Biochemist: How does a binder grip a mostly helical surface where greasy side chains and small alanines lie among charged groups that are costly to take out of water? That is the problem at this site on a methylated-DNA-[protein]-cysteine S-methyltransferase DNA binding domain-containing protein from Piscirickettsiaceae. The binder is a 122-residue nanobody.

The target sequence is: MTDSTNFKKIWCMVKKIPSGRVSTYGEIARMSGLPRRARLVGTALRAAPAEFDLPWHRVINAQGKISFAIDSERFKQQKALLQEEGVVFRAGVIKLEDFAWKESCDELLWRV

The starting nanobody is: QLQLVESGGGLVQPGGSLRLSCAASGFTSDDPFDAWVRQPHGKGLEYIATISTVIDFTYYSDSVKGRFTISRDNAKNTLYLQMNSLKPEDTAMYYCAKTTGYFGGTYTLDYKGQGTQVTVSS

This is the structural model for those sequences.
Amino acid sequence: MTDSTNFKKIWCMVKKIPSGRVSTYGEIARMSGLPRRARLVGTALRAAPAEFDLPWHRVINAQGKISFAIDSERFKQQKALLQEEGVVFRAGVIKLEDFAWKESCDELLWRV
Amino acid sequence: QLQLVESGGGLVQPGGSLRLSCAASGFTSDDPFDAWVRQPHGKGLEYIATISTVIDFTYYSDSVKGRFTISRDNAKNTLYLQMNSLKPEDTAMYYCAKTTGYFGGTYTLDYKGQGTQVTVSS
């Protein structure tokens, strides 16, 4: 496995997500030059040293939902962190048109 | 089942050195980090040294930085902690651990050994 270069691309991209905004696993993968590698984004986040202080909580799935099980400690933690930043959940769903990190749409600047 | 066995602890004078070893057996964890964690008597756990299994990364707490060195021999599946310039405040039970890599704030302790006692006393 040891795809450390790809992990670093993903970590750098996740660090750019502003407070109060979210992105998706698929969009982070695309912007990192790794289209269709959304699962790798999750793996990379698990492998990030805590000392990197990545805003992992700002990454959600394509349906606008937190990917952890709703009764898990990680779900509660991620929801609380997002709510502290002003992100709104309606029936467990974040409205991406309101909260998605829009600057991620500039593919020419970030495509590899 | 994964078993982690620490060794190398003991009684040492201030300024002395010890080398701790941690042998892993049973099965291979896919955890992205190995760590040394210590617990002084009656106190909580302190992560003191961490090494990534994925990238070239090590981290040391301020309490041990410059004095302790974490390393790993992948062929032997063994984690080491070289402890130099030991101080009485280093007295603790020392554990090796495997952690699920973590999301921006804390490591999750997935496996911990039984520990080896280090006592620094004149």

Structural biologist: All the structures and outcomes here are computed, based on scoring predicted interfaces rather than on measurement. Numbering runs sequentially along each chain, without an antibody scheme. In the starting model, the nanobody's first binding loop meets target A47 to P49, while its second loop and the adjoining strand reach F7, W11, E51 and F52. The third loop contacts target R46, P49 to E51, W56, F68 and R74. Each step is compared with the baseline, the best design so far.

Biochemist: The first step changes the binder from F to W at position 33 and Y to W at position 59. F33 rests on target A47, A48 and P49, and Y59 on E51. What happens?

Structural biologist: The pair scores far below the baseline, and no reliable pose emerges. The larger rings may not fit, but either change could be responsible.

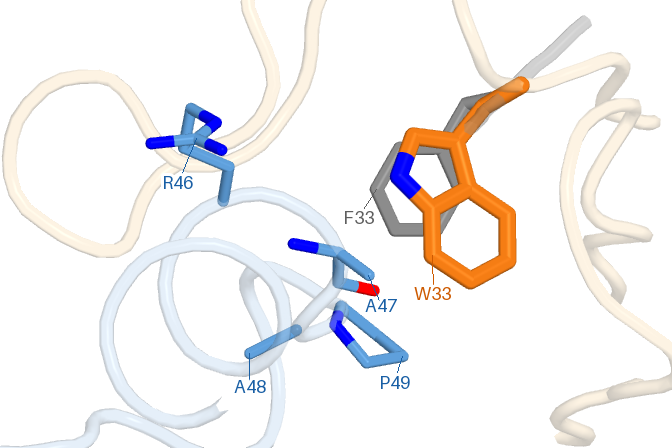
F to W at binder position 33, with the old side chain gray, the new one orange and target R46, A47, A48 and P49 blue. Here and below, any dashes link polar atoms that lie close in one sampled model; only those that persist from model to model count as bonds in the text.

Biochemist: What about F to H at position 33 alone, against the same three residues?

Structural biologist: That is expected to reduce affinity. H33 keeps target P49 and hydrogen-bonds to the backbone of A47, but stops packing against the alanines. The bond apparently does not repay the lost nonpolar contact.

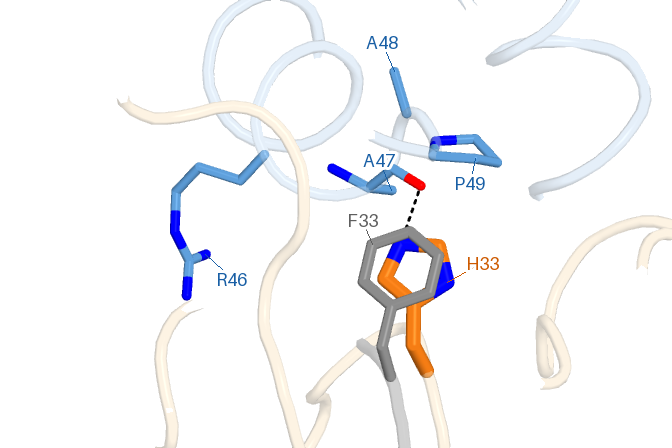
F to H at position 33, beside target R46 to P49.

Biochemist: Next come Y to P at position 59 and T to Y at position 100. Y59 lies against target E51, while T100 only grazes R46.

Structural biologist: Together they score far below the baseline, with no dependable placement of the binder. Proline could disturb the strand, or tyrosine could crowd the third loop.

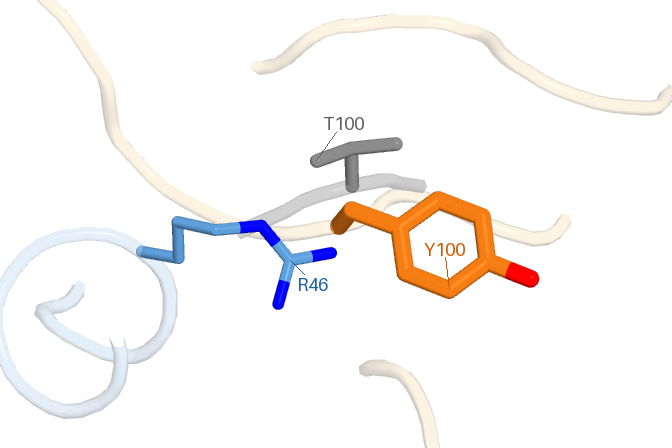
T to Y at position 100 near target R46, overlaid on the earlier pose.

Biochemist: And V to N at position 54 with G to N at position 104? V54 touches target F7, and G104 skims A50, D53, L54 and W56.

Structural biologist: They are expected to reduce affinity greatly. The pose is uncertain, so I cannot distinguish the loss of a greasy contact from the loss of a flexible glycine.

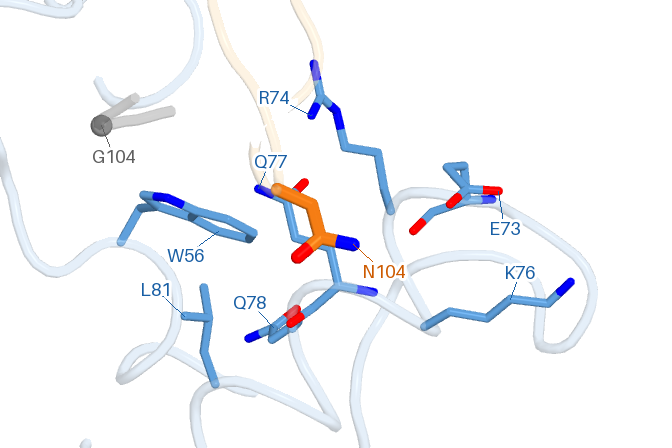
G to N at position 104, overlaid on the earlier pose near target W56, R74 and Q77.

Biochemist: Binder Y102 lies against target W56 and R74. What does Y to G at position 102 do?

Structural biologist: It scores far above the baseline and is carried forward. G102 only brushes target A48 and A50, but binder T100 now packs against R46, and so does F103. My inference is that removing the ring gives the loop room or flexibility to seat its other residues better.

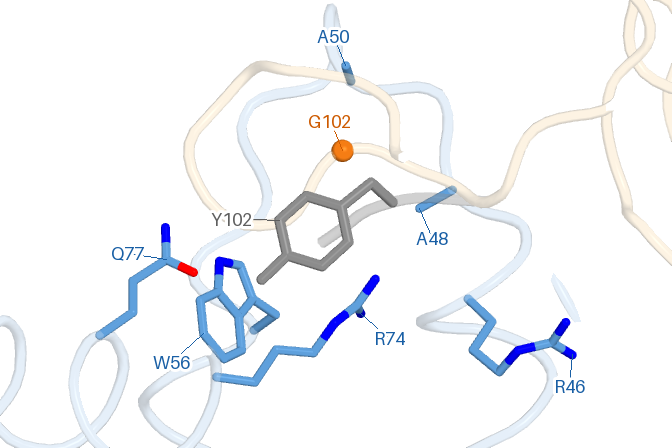
Y to G at position 102, among target R46, A48, A50, W56 and R74.

Biochemist: On that baseline, take Y to N at position 59 and Y to F at position 107. Y59 meets target E51. Y107 covers P49, A50 and E51, hydrogen-bonding to E51 and the A50 backbone.

Structural biologist: This variant scores far below the baseline and has no trustworthy pose. Phenylalanine lacks the hydrogen-bonding hydroxyl and asparagine lacks the ring, and either loss might matter.

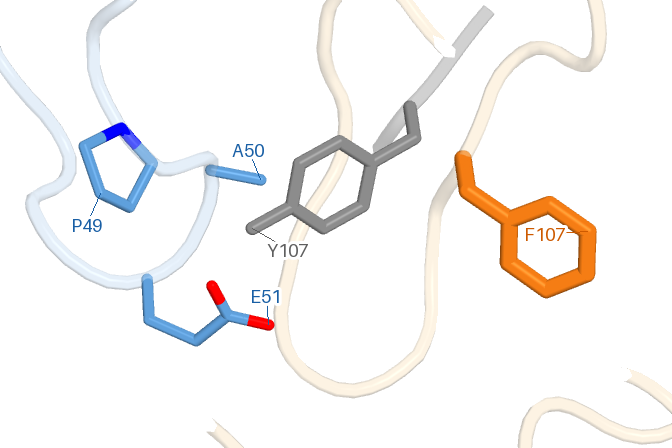
Y to F at position 107, overlaid on the earlier pose beside target P49, A50 and E51.

Biochemist: What of G to I at position 102, where glycine lightly touches target A48 and A50?

Structural biologist: It is expected to reduce affinity sharply, and the binder's placement becomes unclear. Since glycine outranks both tyrosine and isoleucine, this position probably needs minimal bulk or an unusually free backbone.

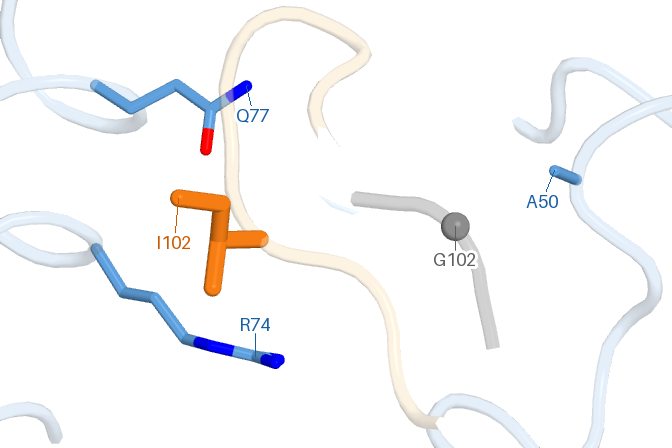
G to I at position 102, overlaid on the earlier pose near target A50, R74 and Q77.

Biochemist: Its neighbor F103 sits against target R46, W56 and R74. How does F to D at position 103 fare?

Structural biologist: It scores far below the baseline, without a convincing pose. Aspartate might pair with arginine in principle, but it probably cannot replace a broad ring lying against tryptophan and the arginine side chains.

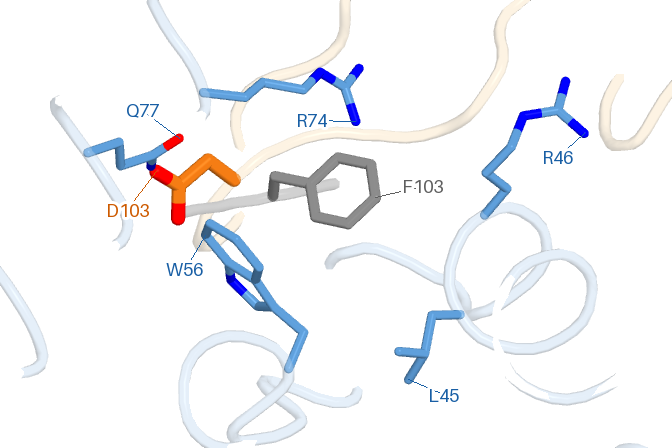
F to D at position 103, overlaid on the earlier pose among target R46, W56 and R74.

Biochemist: And the opposite charge among those residues, F to R at position 103?

Structural biologist: Arginine is also expected to reduce affinity greatly. No contacts can be assigned with confidence, though repulsion from the two target arginines may add to the cost of losing the ring.

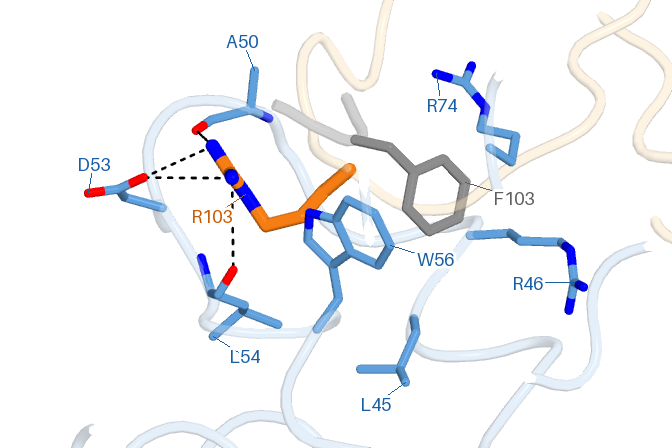
F to R at position 103, with target R46, D53, W56 and R74.

Biochemist: Binder G104 now just reaches target W56 and Q77. What follows from G to V at position 104?

Structural biologist: The design scores far below the baseline, and its pose is unresolved. A branched side chain may crowd the loop or restrict a turn that glycine allows.

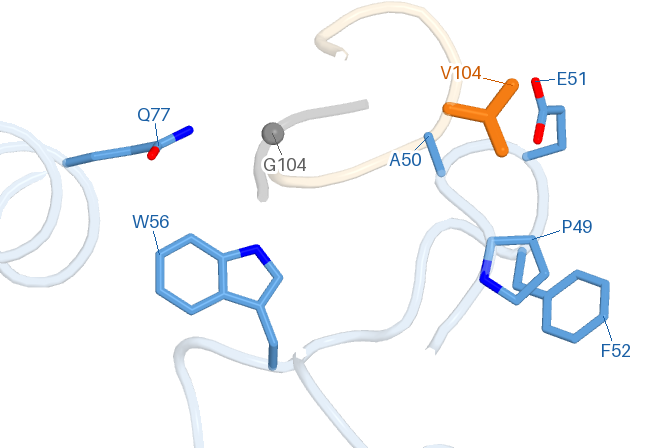
G to V at position 104, overlaid on the earlier pose near target A50, W56 and Q77.

Biochemist: Consider P to I at position 32 with F to L at position 103. P32 contacts target A47, and F103 has R46, W56 and R74.

Structural biologist: The combination is expected to reduce affinity substantially, and gives no reliable complex. Proline's rigidity and phenylalanine's flat face disappear together, so their effects cannot be separated.

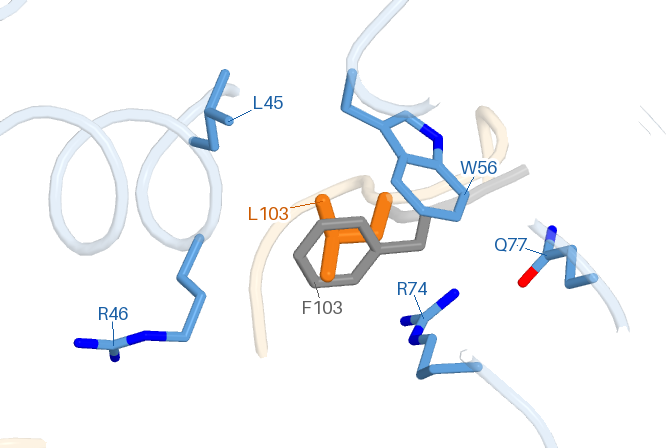
F to L at position 103, beside target R46, W56 and R74.

Biochemist: How about Y to M at position 59 by itself, replacing the ring against target E51?

Structural biologist: Methionine scores far below the baseline, leaving the pose in doubt. This suggests that Y59 matters in its own right, perhaps as a rigid surface that a flexible chain cannot supply.

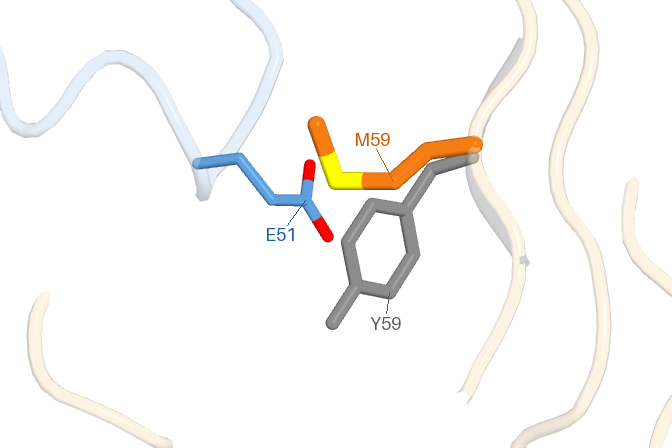
Y to M at position 59, overlaid on the earlier pose next to target E51.

Biochemist: Back at the ring facing target R46, W56 and R74, what about F to V at position 103?

Structural biologist: That scores far below the baseline. V103 keeps W56 and R74 and reaches target F68, but loses R46. Being hydrophobic seems insufficient here, and the ring's size and shape probably count.

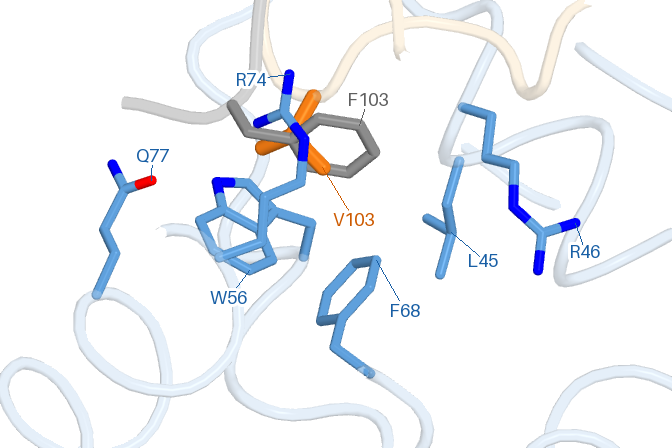
F to V at position 103, among target R46, W56, F68 and R74.

Biochemist: Another step combines F to Y at position 57 and L to I at position 109. F57 lies on target P49 and F52, while L109 has no consistent target contact.

Structural biologist: These are expected to enhance affinity, and both join the baseline. Y57 keeps the packing and adds a hydrogen bond to target E51, while I109 still makes no steady contact. The hydroxyl is a plausible explanation, but neither change is tested alone.

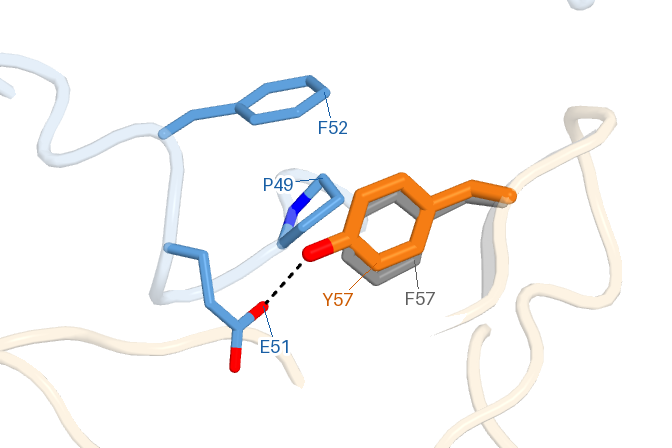
F to Y at position 57, beside target P49, E51 and F52.

Biochemist: From there, what does F to N at position 33 do, where the ring covers target A47, A48 and P49?

Structural biologist: It scores far below the baseline. N33 hydrogen-bonds to the A47 backbone but gives up the packing, although binder Y57 gains packing against target E51. As with histidine, a polar bond seems a poor substitute for nonpolar coverage.

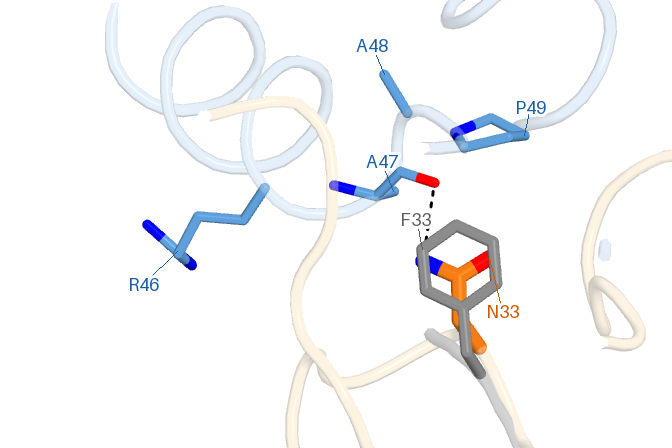
F to N at position 33, facing target R46 to P49.

Biochemist: Binder G105 makes only glancing contact with target A50. What about G to E at position 105?

Structural biologist: The change is expected to reduce affinity steeply, and no clear pose results. That faint contact does not explain the loss, though added bulk, charge or backbone restriction could.

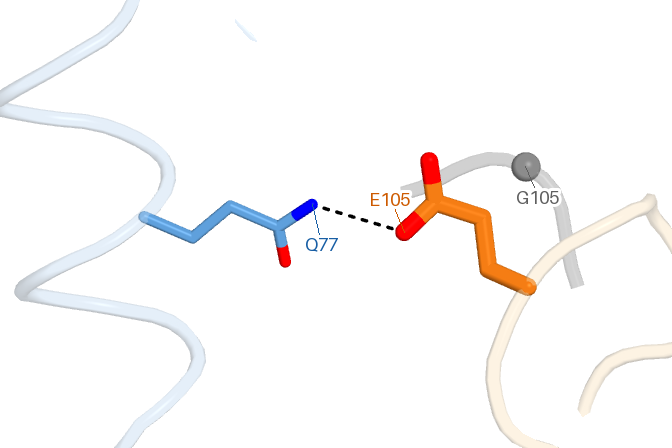
G to E at position 105, overlaid on the earlier pose near target Q77.

Biochemist: And Y to R at position 107? The tyrosine spans target P49 to E51, with hydrogen bonds to E51 and the A50 backbone.

Structural biologist: Arginine scores far below the baseline. R107 forms a salt bridge with E51 and still touches A50, but loses the backbone bond and the packing against P49 and E51. One charge pair apparently cannot replace that combination.

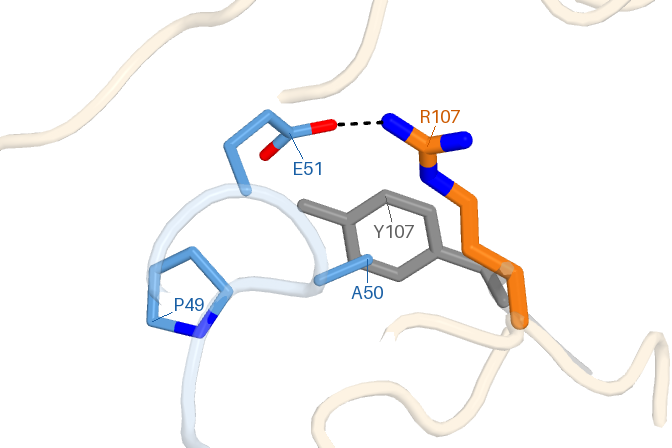
Y to R at position 107, against target P49, A50 and E51.

Biochemist: Which design ranks highest overall?

Structural biologist: The one carrying Y to G at position 102, F to Y at position 57 and L to I at position 109. It scores far above the start, and its predicted interface is moderately confident.

Its sequence is: QLQLVESGGGLVQPGGSLRLSCAASGFTSDDPFDAWVRQPHGKGLEYIATISTVIDYTYYSDSVKGRFTISRDNAKNTLYLQMNSLKPEDTAMYYCAKTTGGFGGTYTIDYKGQGTQVTVSS

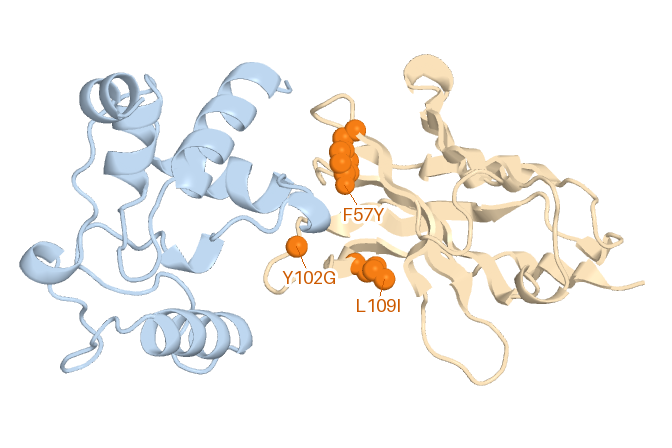
The final complex, with the target pale blue, the binder pale orange and side chains that differ from the start as orange spheres.

Biochemist: So what does this target want from a binder?

Structural biologist: The predictions favor aromatic rings at particular places: binder F33 over target A47 to P49, and F103 against R46, W56 and R74. Around target E51 they favor tyrosines, with Y59 packing and Y107 both packing and hydrogen-bonding. Y57 does both too, though its benefit is seen only together with I109. Binder V54 and I55 cover target F7 and W11, while the G101 backbone bonds to that of R46 and T108 bonds to R74, but none of these is tested alone.

In the third loop, the predictions favor glycine at 102, 104 and 105, even though those residues scarcely touch the target. They argue against adding bulk there, and against trading the rings at 33, 59, 103 and 107 for the aliphatic, polar or charged side chains tried, even when a new hydrogen bond or salt bridge appears.